# Redesigning a nanobody against a Vibrio antitoxin protein

The target is an antitoxin Xre/MbcA/ParS-like toxin-binding domain-containing protein from Vibrio, possibly a single domain of it.

Target sequence: MRAEKNQLVQTLKSWGATQAQIDAILPNRGNACDKRPDHLKQRQHIIESIDECLQLLFPDERKRQYFMSHPSRTVFFTQRKPLDVLASGSISDLEQSYHSIRSMLCI

Starting nanobody binder, numbered sequentially rather than by an antibody scheme: EVKLVESGGGLVQPGGSLRLSCAASGSISSFSLMGWYRQTPGKQRDLVADIALLGMTYYGDSVKGRFTISRDNTKNTVYLQMNSLKPEDTAVYYCYGELSPNDYYWGQGTQVTVSS

The two are predicted to dock like this:
């Protein structure tokens, strides 16, 4: 988990995420008294899937950062920054973001 | 009040199959995540599998290839098809459901015992 979380943090930084956004997307284990699972494995799977799509859409890292950090006109993002949507911390927003970005490969 | 009810547990021989079901009552909203955890006495609950609202799945390494998770969003129900069962799969299986980060539920658990 520690090494895997480190790699996930680097992936999010490569998208241009701020530390506050990273903390919201990857909740820390400091909530151990919370009975909710942290879902780190499912979050890892979705984040890696998004990153694969982004690398295909935008081979240039600066273009990936621009897309993730600026308002997007896609139906799901609705002029919101993709990183701000991911920072809600919800698995639903992660999954829907993946499908929205994935659909751009079919155009 | 939202309530998760598991069913389908029981005693089965090694190599056998079971299908677990977990239905949510009291909620008209679809869960962002549903899943199954299992626990043996004296140990933490381990993730078996989970499935997100639009179908993205994750499986624990020990069950990948043998177990299949699925969900029916119209019934707010999650299923776990367990094939090629082994004695080490013996545990209490708990259903988990999350509507939002602060709105989550556990079922009461159902016993699965794999023994000859």
């Amino acid at each position: 988990m520690r090494a895997e979380k480190n790699q996930l943090v680097q992936t999010l930084k490569s998208w241009g995420a701020t530390q506050a956004q990273i903390d919201a997307i990857l909740p820390n284990r400091g909530n151990a008294c919370d009975k909710r699972p942290d879902h780190l494995k499912q979050r890892q799977h979705i984040i890696e899937s998004i990153d694969e799509c982004l690398q295909l859409l935008f081979p240039d890292e600066r273009k990936r950062q621009y897309f993730m950090s600026h308002p997007s006109r896609t139906v799901f993002f609705t002029q919101r920054k993709p990183l701000d949507v991911l920072a809600s911390g919800s698995i639903s927003d992660l999954e829907q973001s993946y499908h929205s970005i994935r659909s751009m490969l079919c155009i | 009040e939202v309530k998760l009810v598991e069913s389908g547990g029981g005693l089965v021989q090694p190599g056998g199959s079971l299908r677990l079901s977990c239905a949510a009552s009291g909620s008209i909203s679809s869960f962002s995540l549903m899943g199954w955890y299992r626990q043996t006495p004296g140990k933490q609950r381990d993730l078996v599998a989970d499935i997100a609202l639009l179908g993205m799945t994750y499986y624990g390494d020990s069950v990948k290839g043998r177990f299949t998770i699925s969900r029916d969003n119209t019934k707010n129900t999650v299923y776990l098809q367990m094939n090629s069962l082994k004695p080490e799969d013996t545990a209490v299986y708990y259903c988990y459901g999350e509507l939002s980060p602060n709105d989550y539920y556990w079922g009461q658990g159902t016993q699965v015992t794999v023994s000859s």

All structures and changes in binding described here are computed predictions, and none has been checked by measurement.

## CDR2 and the flanking loops

Step 1. How does the binder respond to p.Ser32Asn with p.Leu54Phe? Ser32, in CDR1, rests on target Ser92. Leu54, in CDR2, packs against target Glu95 and His99 and makes a backbone hydrogen bond to Glu95.

Result: Predicted affinity falls, and the starting design remains the running best. Asn32 only grazes target Ser90, Ile91 and Ser92. Phe54 keeps its Glu95 contacts but trades target His99 for Gln96, while binder Ala52 loses its packing on Glu95. Either substitution could be loosening the fit.

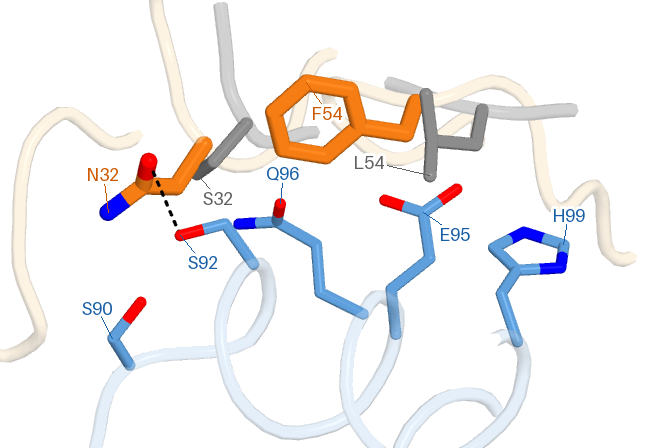
Binder p.Leu54Phe and p.Ser32Asn by target Ser92, Glu95 and His99, with old side chains gray, new ones orange and target residues blue. Only one of the repeated predictions is pictured each time, with dashes for its possible hydrogen bonds; the text goes by what most predictions agree on, which may be fewer bonds.

Step 2. What comes of pairing p.Leu53Tyr with p.Tyr104Ala? The backbone of binder Leu53 hydrogen-bonds to target Glu95. Tyr104, in CDR3, hydrogen-bonds to target Asp34 and lies against Lys35 and Arg36.

Result: The pair underperforms badly in silico and is discarded. No reliable binding pose emerges, so the effect of adding a ring in one loop cannot be separated from that of removing one in the other.

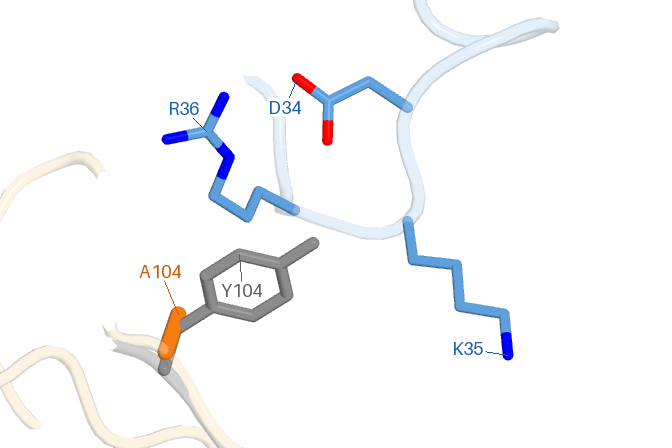
Binder p.Tyr104Ala beside target Asp34, Lys35 and Arg36.

Step 3. What do p.Ala52Asn and p.Leu54Tyr do together? Binder Ala52 and Leu54 both pack on target Glu95, and Leu54 adds its backbone bond there and its contact with His99.

Result: Predicted affinity is far lower, so the starting design stays. The complex cannot be modelled with confidence. Both side chains become larger and more polar, which may suit a close-packed patch poorly.

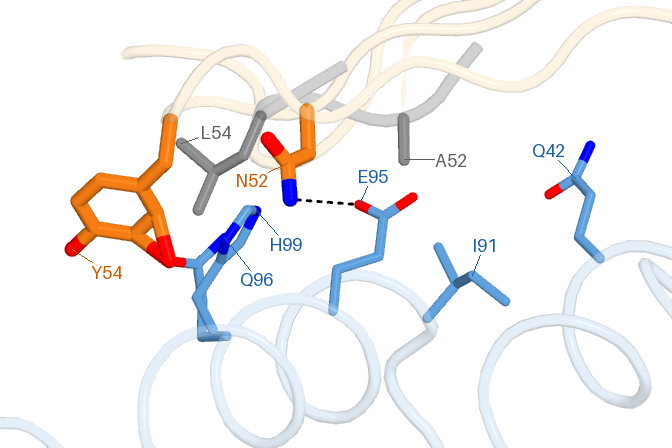
Binder p.Leu54Tyr and p.Ala52Asn near target Ile91, Glu95 and His99.

Step 4. How does p.Met56Lys fare alone? Binder Met56 packs against target Ile46, Glu95 and Tyr98, and its backbone hydrogen-bonds to Gln42 and Glu95.

Result: This substitution is computed to be strongly unfavorable and is dropped. It yields no dependable pose. Lysine is about as long and flexible as methionine, so the likely problem is placing a charge against the nonpolar surfaces of target Ile46 and Tyr98, even with Glu95 nearby.

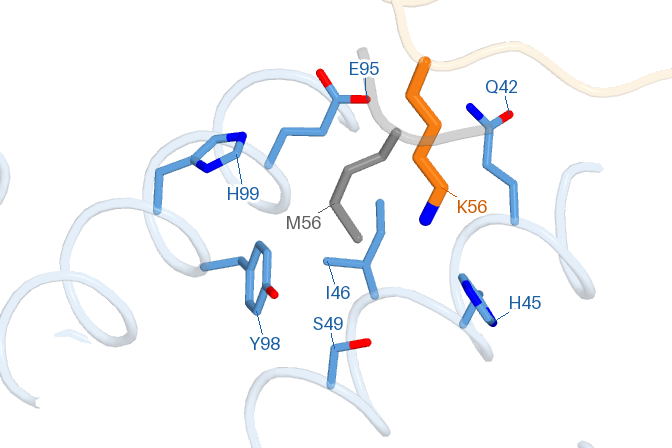
Binder p.Met56Lys among target Ile46, Glu95 and Tyr98.

Step 5. What follows from p.Leu33Phe with p.Tyr104Gln? Binder Leu33 touches target His39 and Ile91, while Tyr104 lines the target loop from Asp34 to Arg36.

Result: Predicted affinity falls steeply, and neither substitution is kept. The binder's placement becomes uncertain. A rigid ring may not fit where Leu33 sits, but this pair cannot establish that.

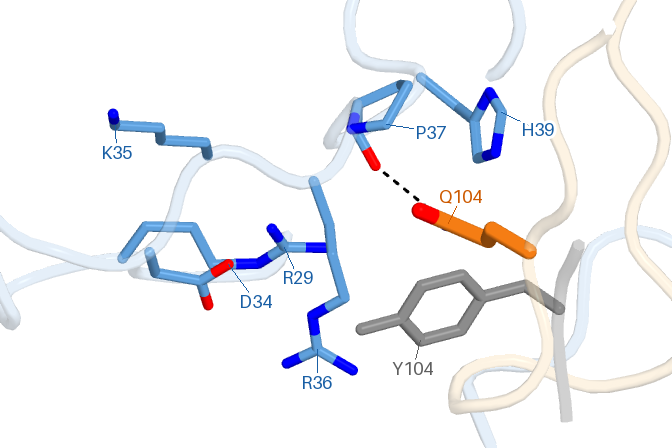
Binder p.Tyr104Gln near target Asp34, Lys35 and Arg36.

Step 6. What is the effect of p.Asn102Asp? Binder Asn102, in CDR3, only brushes target Arg36.

Result: Predicted affinity is essentially unchanged, and the binder keeps Asn102. Asp102 does form a salt bridge with target Arg36. Charged groups give up favorable contacts with water when they pair, which may cancel the gain.

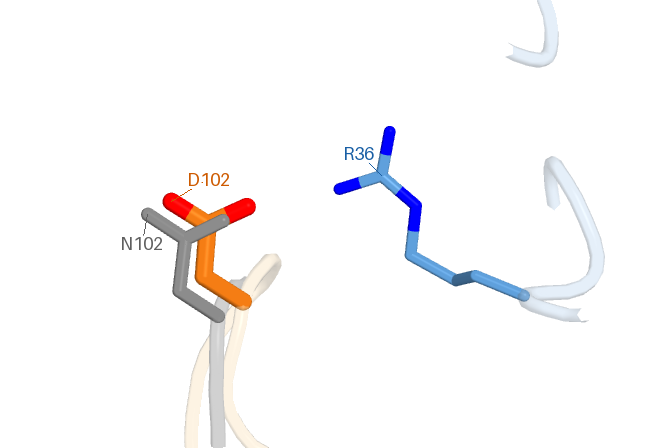
Binder p.Asn102Asp next to target Arg36.

Step 7. How do p.Ala52His and p.Leu53Tyr behave as a pair? Both original binder residues meet target Glu95, Ala52 by packing and Leu53 through a backbone hydrogen bond.

Result: The variant underperforms the starting design by a wide margin in silico and is set aside. No convincing pose is found. Adjacent rings may crowd the loop or distort the backbone that holds target Glu95.

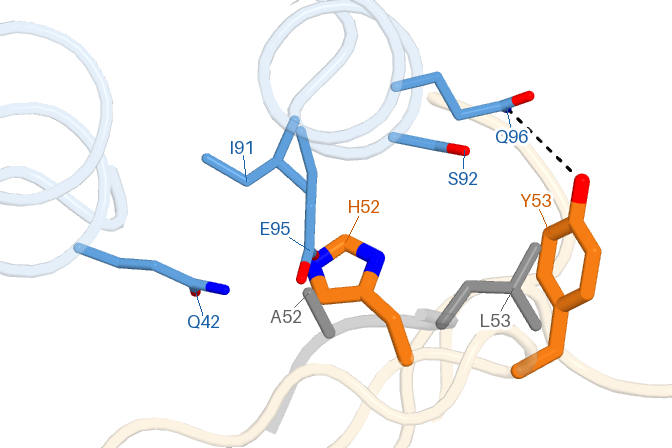
Binder p.Ala52His and p.Leu53Tyr near target Ile91, Ser92 and Glu95.

Step 8. What happens with p.Ala52Leu and p.Tyr104Gly? Binder Ala52 packs only on target Glu95, whereas Tyr104 contacts Asp34, Lys35 and Arg36.

Result: Predicted affinity rises, and this variant becomes the running best. Leu52 reaches target Gln42, Ile46 and Ile91 as well as Glu95. Gly104 hardly touches target Arg36, but binder Asn102 gains a hydrogen bond to that arginine. Binder Tyr96 loses its bond to target His39.

Leucine plausibly fills nonpolar space that alanine leaves empty, although the credit belongs to the pair. The Tyr104 contacts are dispensable in this setting, which casts suspicion on Tyr53 and Phe33 in steps 2 and 5.

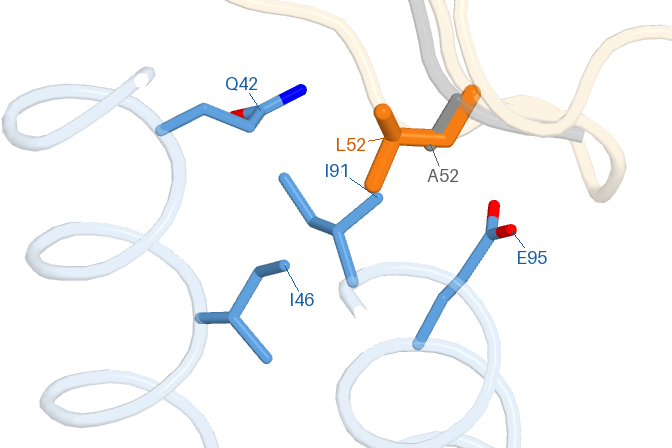
Binder p.Ala52Leu among target Gln42, Ile46, Ile91 and Glu95.

## Around target His39, Ser92 and Glu95

Step 9. How does the running best take p.Leu33Phe with p.Leu54Phe? Binder Leu33 now packs on target His39. Leu54 lies against target Glu95, Gln96 and His99 and retains its backbone bond to Glu95.

Result: Predicted affinity is much lower, and both leucines stay. There is no trustworthy pose. Phe54 still allowed one in step 1, whereas both Phe33 variants lack one, hinting that position 33 has little room for a ring.

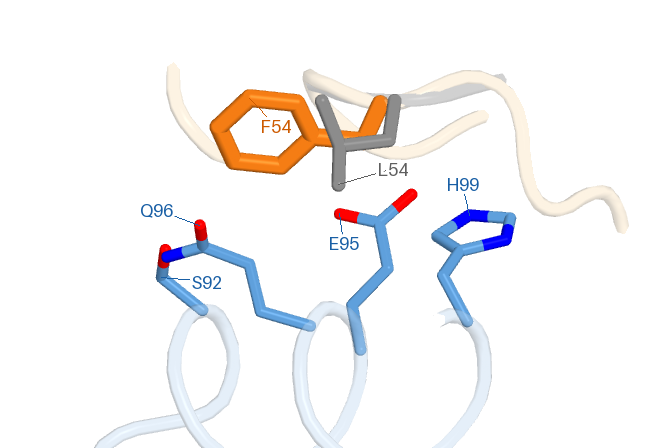
Binder p.Leu54Phe near target Glu95, Gln96 and His99.

Step 10. What does p.Leu54His do by itself? It replaces the binder leucine that spans target Glu95, Gln96 and His99.

Result: The substitution is computed to be unfavorable and is not adopted. His54 keeps the Glu95 and Gln96 contacts, but a backbone hydrogen bond to target His99 replaces the packing there. Binder Asp50 also gains packing on target Gln42. As with Phe54 in step 1, the packing on His99 disappears, suggesting that leucine's shape matters more than an extra hydrogen bond.

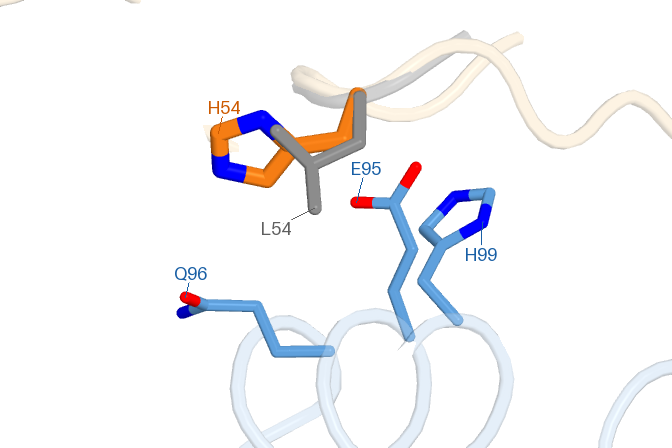
Binder p.Leu54His against target Glu95, Gln96 and His99.

Step 11. What does p.Leu33Pro change? In the running best, binder Leu33 rests on target His39.

Result: It underperforms in silico, so Leu33 remains. Pro33 touches both target His39 and Ile91, but contacts vanish elsewhere: binder Leu52 and the Met56 backbone let go of target Gln42, and binder Glu98 loses a hydrogen bond to target His39. Proline's constrained backbone may shift how the neighboring loops sit.

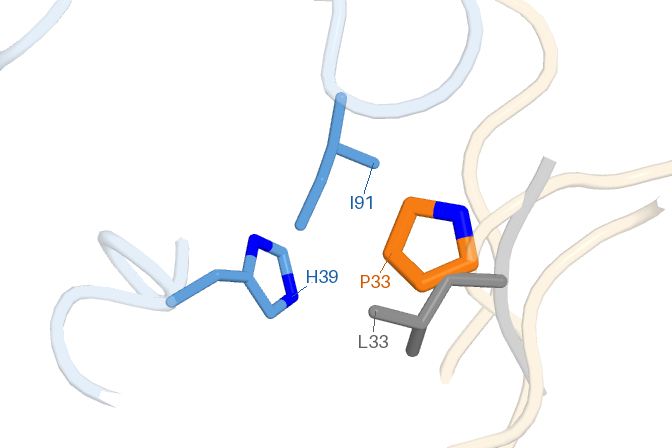
Binder p.Leu33Pro beside target His39 and Ile91.

Step 12. What is the outcome of p.Leu54Ile with p.Gly55Glu? Binder Leu54 and Gly55 both make backbone hydrogen bonds to target Glu95, and Leu54 also packs along Glu95, Gln96 and His99.

Result: Predicted affinity drops sharply, leaving the running best in place. No pose is credible. Binder Glu55 would bring a negative charge near target Glu95, and isoleucine's branching close to the backbone could disturb the turn. Either or both may be responsible.

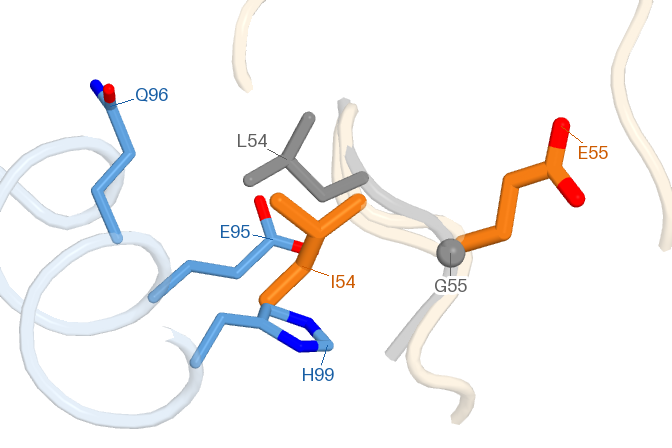
Binder p.Leu54Ile and p.Gly55Glu laid onto the earlier design's pose, with target Glu95, Gln96 and His99.

Step 13. How does p.Leu53Ile compare? Binder Leu53 engages target Glu95 through a backbone hydrogen bond.

Result: The substitution is computed to be about neutral and is not carried forward. Ile53 preserves the bond, as might be expected when a similar side chain is swapped onto a backbone contact. That tolerance may stop short of tyrosine, given steps 2 and 7.

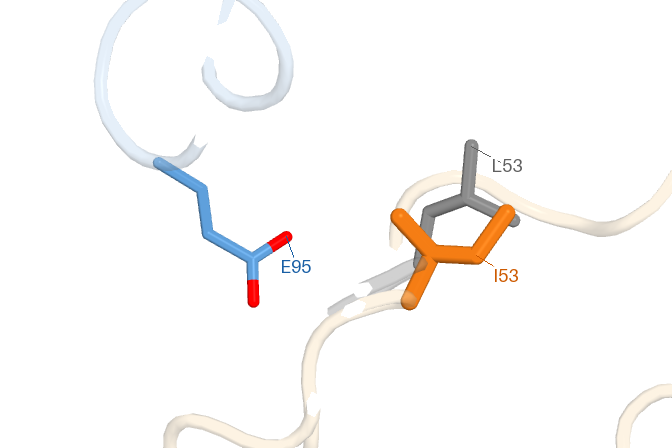
Binder p.Leu53Ile next to target Glu95.

Step 14. What about p.Ser32Asn with p.Gly55Arg? Binder Ser32 at this stage only skims target Ile91 and Ser92, and the Gly55 backbone bonds to target Glu95.

Result: Predicted affinity holds roughly steady, and the running best is retained. Asn32 packs on target Ser92, while Arg55 keeps the backbone bond without adding a salt bridge. Position 55 can apparently accept a side chain, so charge may have mattered in step 12. The tolerance of Asn32 also points tentatively to Phe54 as the trouble in step 1.

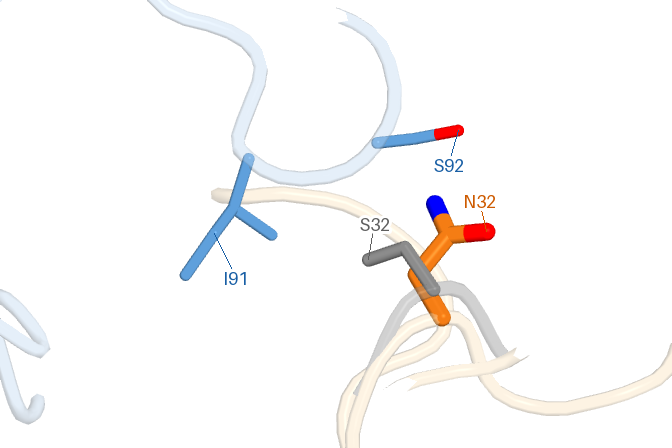
Binder p.Ser32Asn beside target Ile91 and Ser92.

## CDR2 across the target helices

Step 15. What does p.Tyr58Trp bring? Binder Tyr58, at the end of CDR2, leans on target Lys41.

Result: The variant performs about the same in silico, so Tyr58 stays. Trp58 packs on the same target lysine, and its larger ring seems to find no further surface to use.

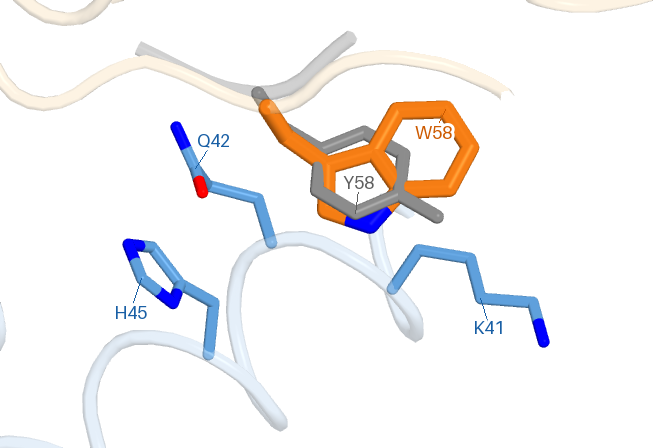
Binder p.Tyr58Trp near target Lys41, Gln42 and His45.

Step 16. How do p.Tyr58Phe and p.Ser100Gly act together? Binder Tyr58 packs on target Lys41, while Ser100, in CDR3, has no consistent contact with the target.

Result: The pair outperforms the running best in silico and takes its place. Phe58 packs on target Gln42 and His45 instead of Lys41, and Gly100 makes no lasting contact. Binder Ser32 gains a hydrogen bond to target Ser92, binder Asp50 packs on target Gln42, and binder Pro101 packs on target Gly89. In exchange, binder Leu52 leaves target Gln42 and Ile46, and the Met56 backbone loses its bond to Gln42.

Removing the hydroxyl may let the ring settle against the helix, while glycine may relax CDR3. Their separate contributions are unknown.

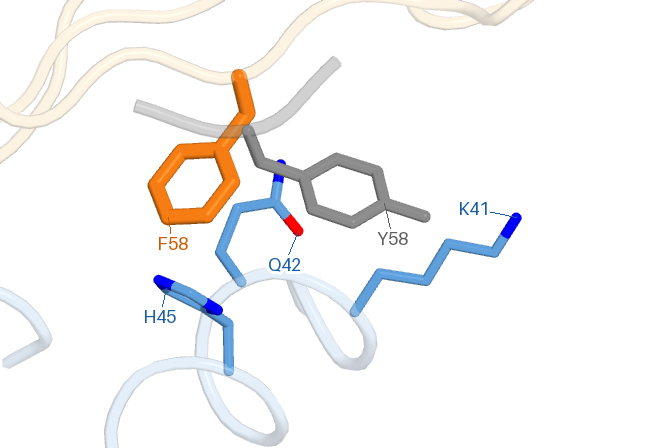
Binder p.Tyr58Phe by target Lys41, Gln42 and His45.

Step 17. What results from p.Leu54Gln with p.Met56His? Binder Leu54 covers target Glu95, Gln96 and His99, and Met56 covers target Ile46, Glu95 and Tyr98. Both backbones bond to Glu95.

Result: The combination is computed to be highly unfavorable and is discarded. Its pose is unresolved. Both substitutions put polar groups where nonpolar side chains were packing, consistent with the lower predicted affinities of His54 and Lys56.

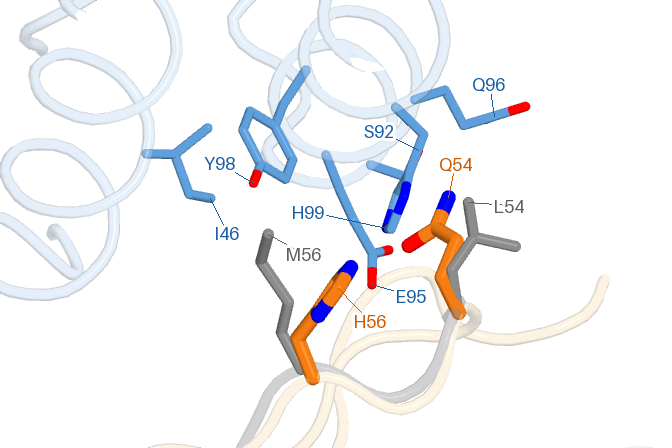
Binder p.Met56His and p.Leu54Gln laid onto the earlier design's pose, with target Ile46, Glu95, Tyr98 and His99.

Step 18. How does the binder fare with p.Leu52Asn and p.Leu53Ile? Leu52 packs on target Ile91 and Glu95. Leu53 now touches target Ser92 alongside its backbone bond to Glu95.

Result: Predicted affinity is far lower, and the running best stands. No well-defined pose appears. Ile53 alone was neutral in step 13, albeit in an earlier design, so Asn52 is the likelier cause. It is close to leucine in size but would press a polar amide against target Ile91.

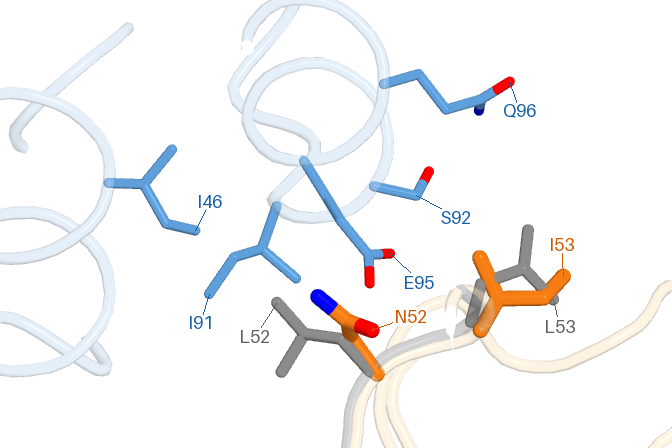
Binder p.Leu52Asn and p.Leu53Ile laid onto the earlier design's pose, with target Ile91, Ser92 and Glu95.

Step 19. What does p.Leu52Ile do? It moves the branch point of the binder side chain that sits against target Ile91 and Glu95.

Result: Predicted affinity is higher, and the variant becomes the running best. Ile52 keeps both contacts and adds target Ser92. Binder Ser32 gains hydrogen bonds to target Ser90 and the Ser92 backbone, while binder Glu98 loses its bond to target His39. Since size and nonpolar character are preserved, a closer match in shape probably explains the gain.

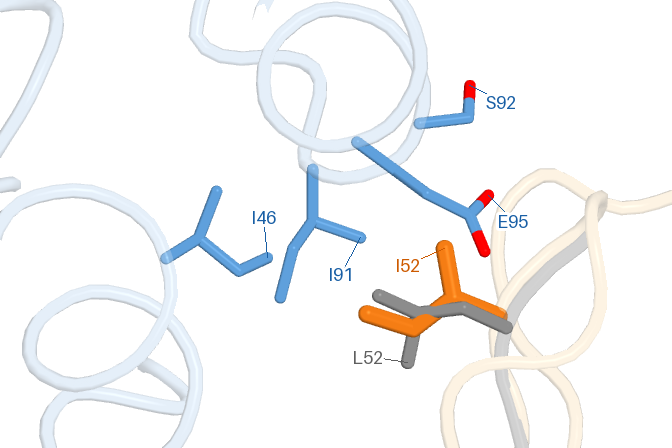
Binder p.Leu52Ile near target Ile46, Ile91, Ser92 and Glu95.

## The whole interface

The design from step 19 is the best overall, carrying p.Ala52Ile, p.Tyr58Phe, p.Ser100Gly and p.Tyr104Gly. Its predicted affinity is far higher than that of the starting design, and its interface is modelled with confidence.

Final binder sequence: EVKLVESGGGLVQPGGSLRLSCAASGSISSFSLMGWYRQTPGKQRDLVADIILLGMTFYGDSVKGRFTISRDNTKNTVYLQMNSLKPEDTAVYYCYGELGPNDGYWGQGTQVTVSS

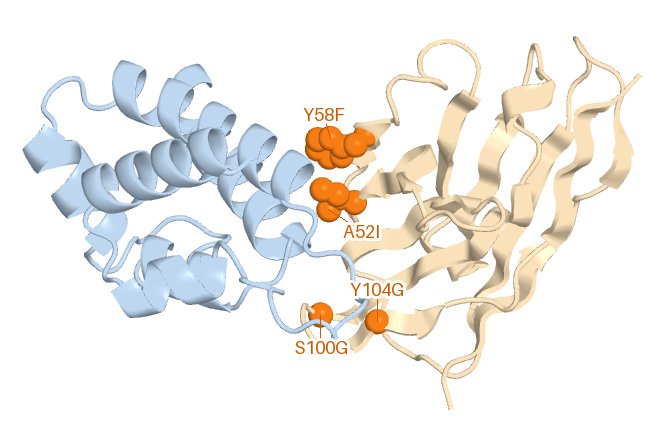
The whole final complex, with the target pale blue, the binder pale orange and side chains that differ from the start as orange spheres.

What does this target want from a binder? The predictions favor a CDR2 loop whose backbone, from position 53 through 56, hydrogen-bonds to target Glu95, flanked by nonpolar side chains without rings. Isoleucine is preferred at 52 against target Ile91 and Ser92, leucine at 54 against Gln96 and His99, and methionine at 56 against Ile46 and Tyr98. Position 53 accepts leucine or isoleucine.

Around that core, the predictions favor binder Phe58 on target Gln42 and His45, together with Gly100, and binder Leu33 on target His39 and Ile91. Binder Ser32 bonds to target Ser90 and Ser92. Position 104 can do without its ring, at least alongside a larger nonpolar residue at 52. Binder Asp50 on target Gln42, Pro101 near Gly89 and Ser90, and Tyr37, Tyr96 and Trp106 around target Pro37 complete the interface, though none was varied.

The predictions argue against polar, charged or aromatic replacements at binder positions 52, 54 and 56, and against proline at 33. Phe33, Tyr53 and Glu55 are also suspect, although they appear only in pairs. A new salt bridge or hydrogen bond does not by itself raise predicted affinity here, and well-fitted nonpolar packing around target Glu95 looks the more promising route.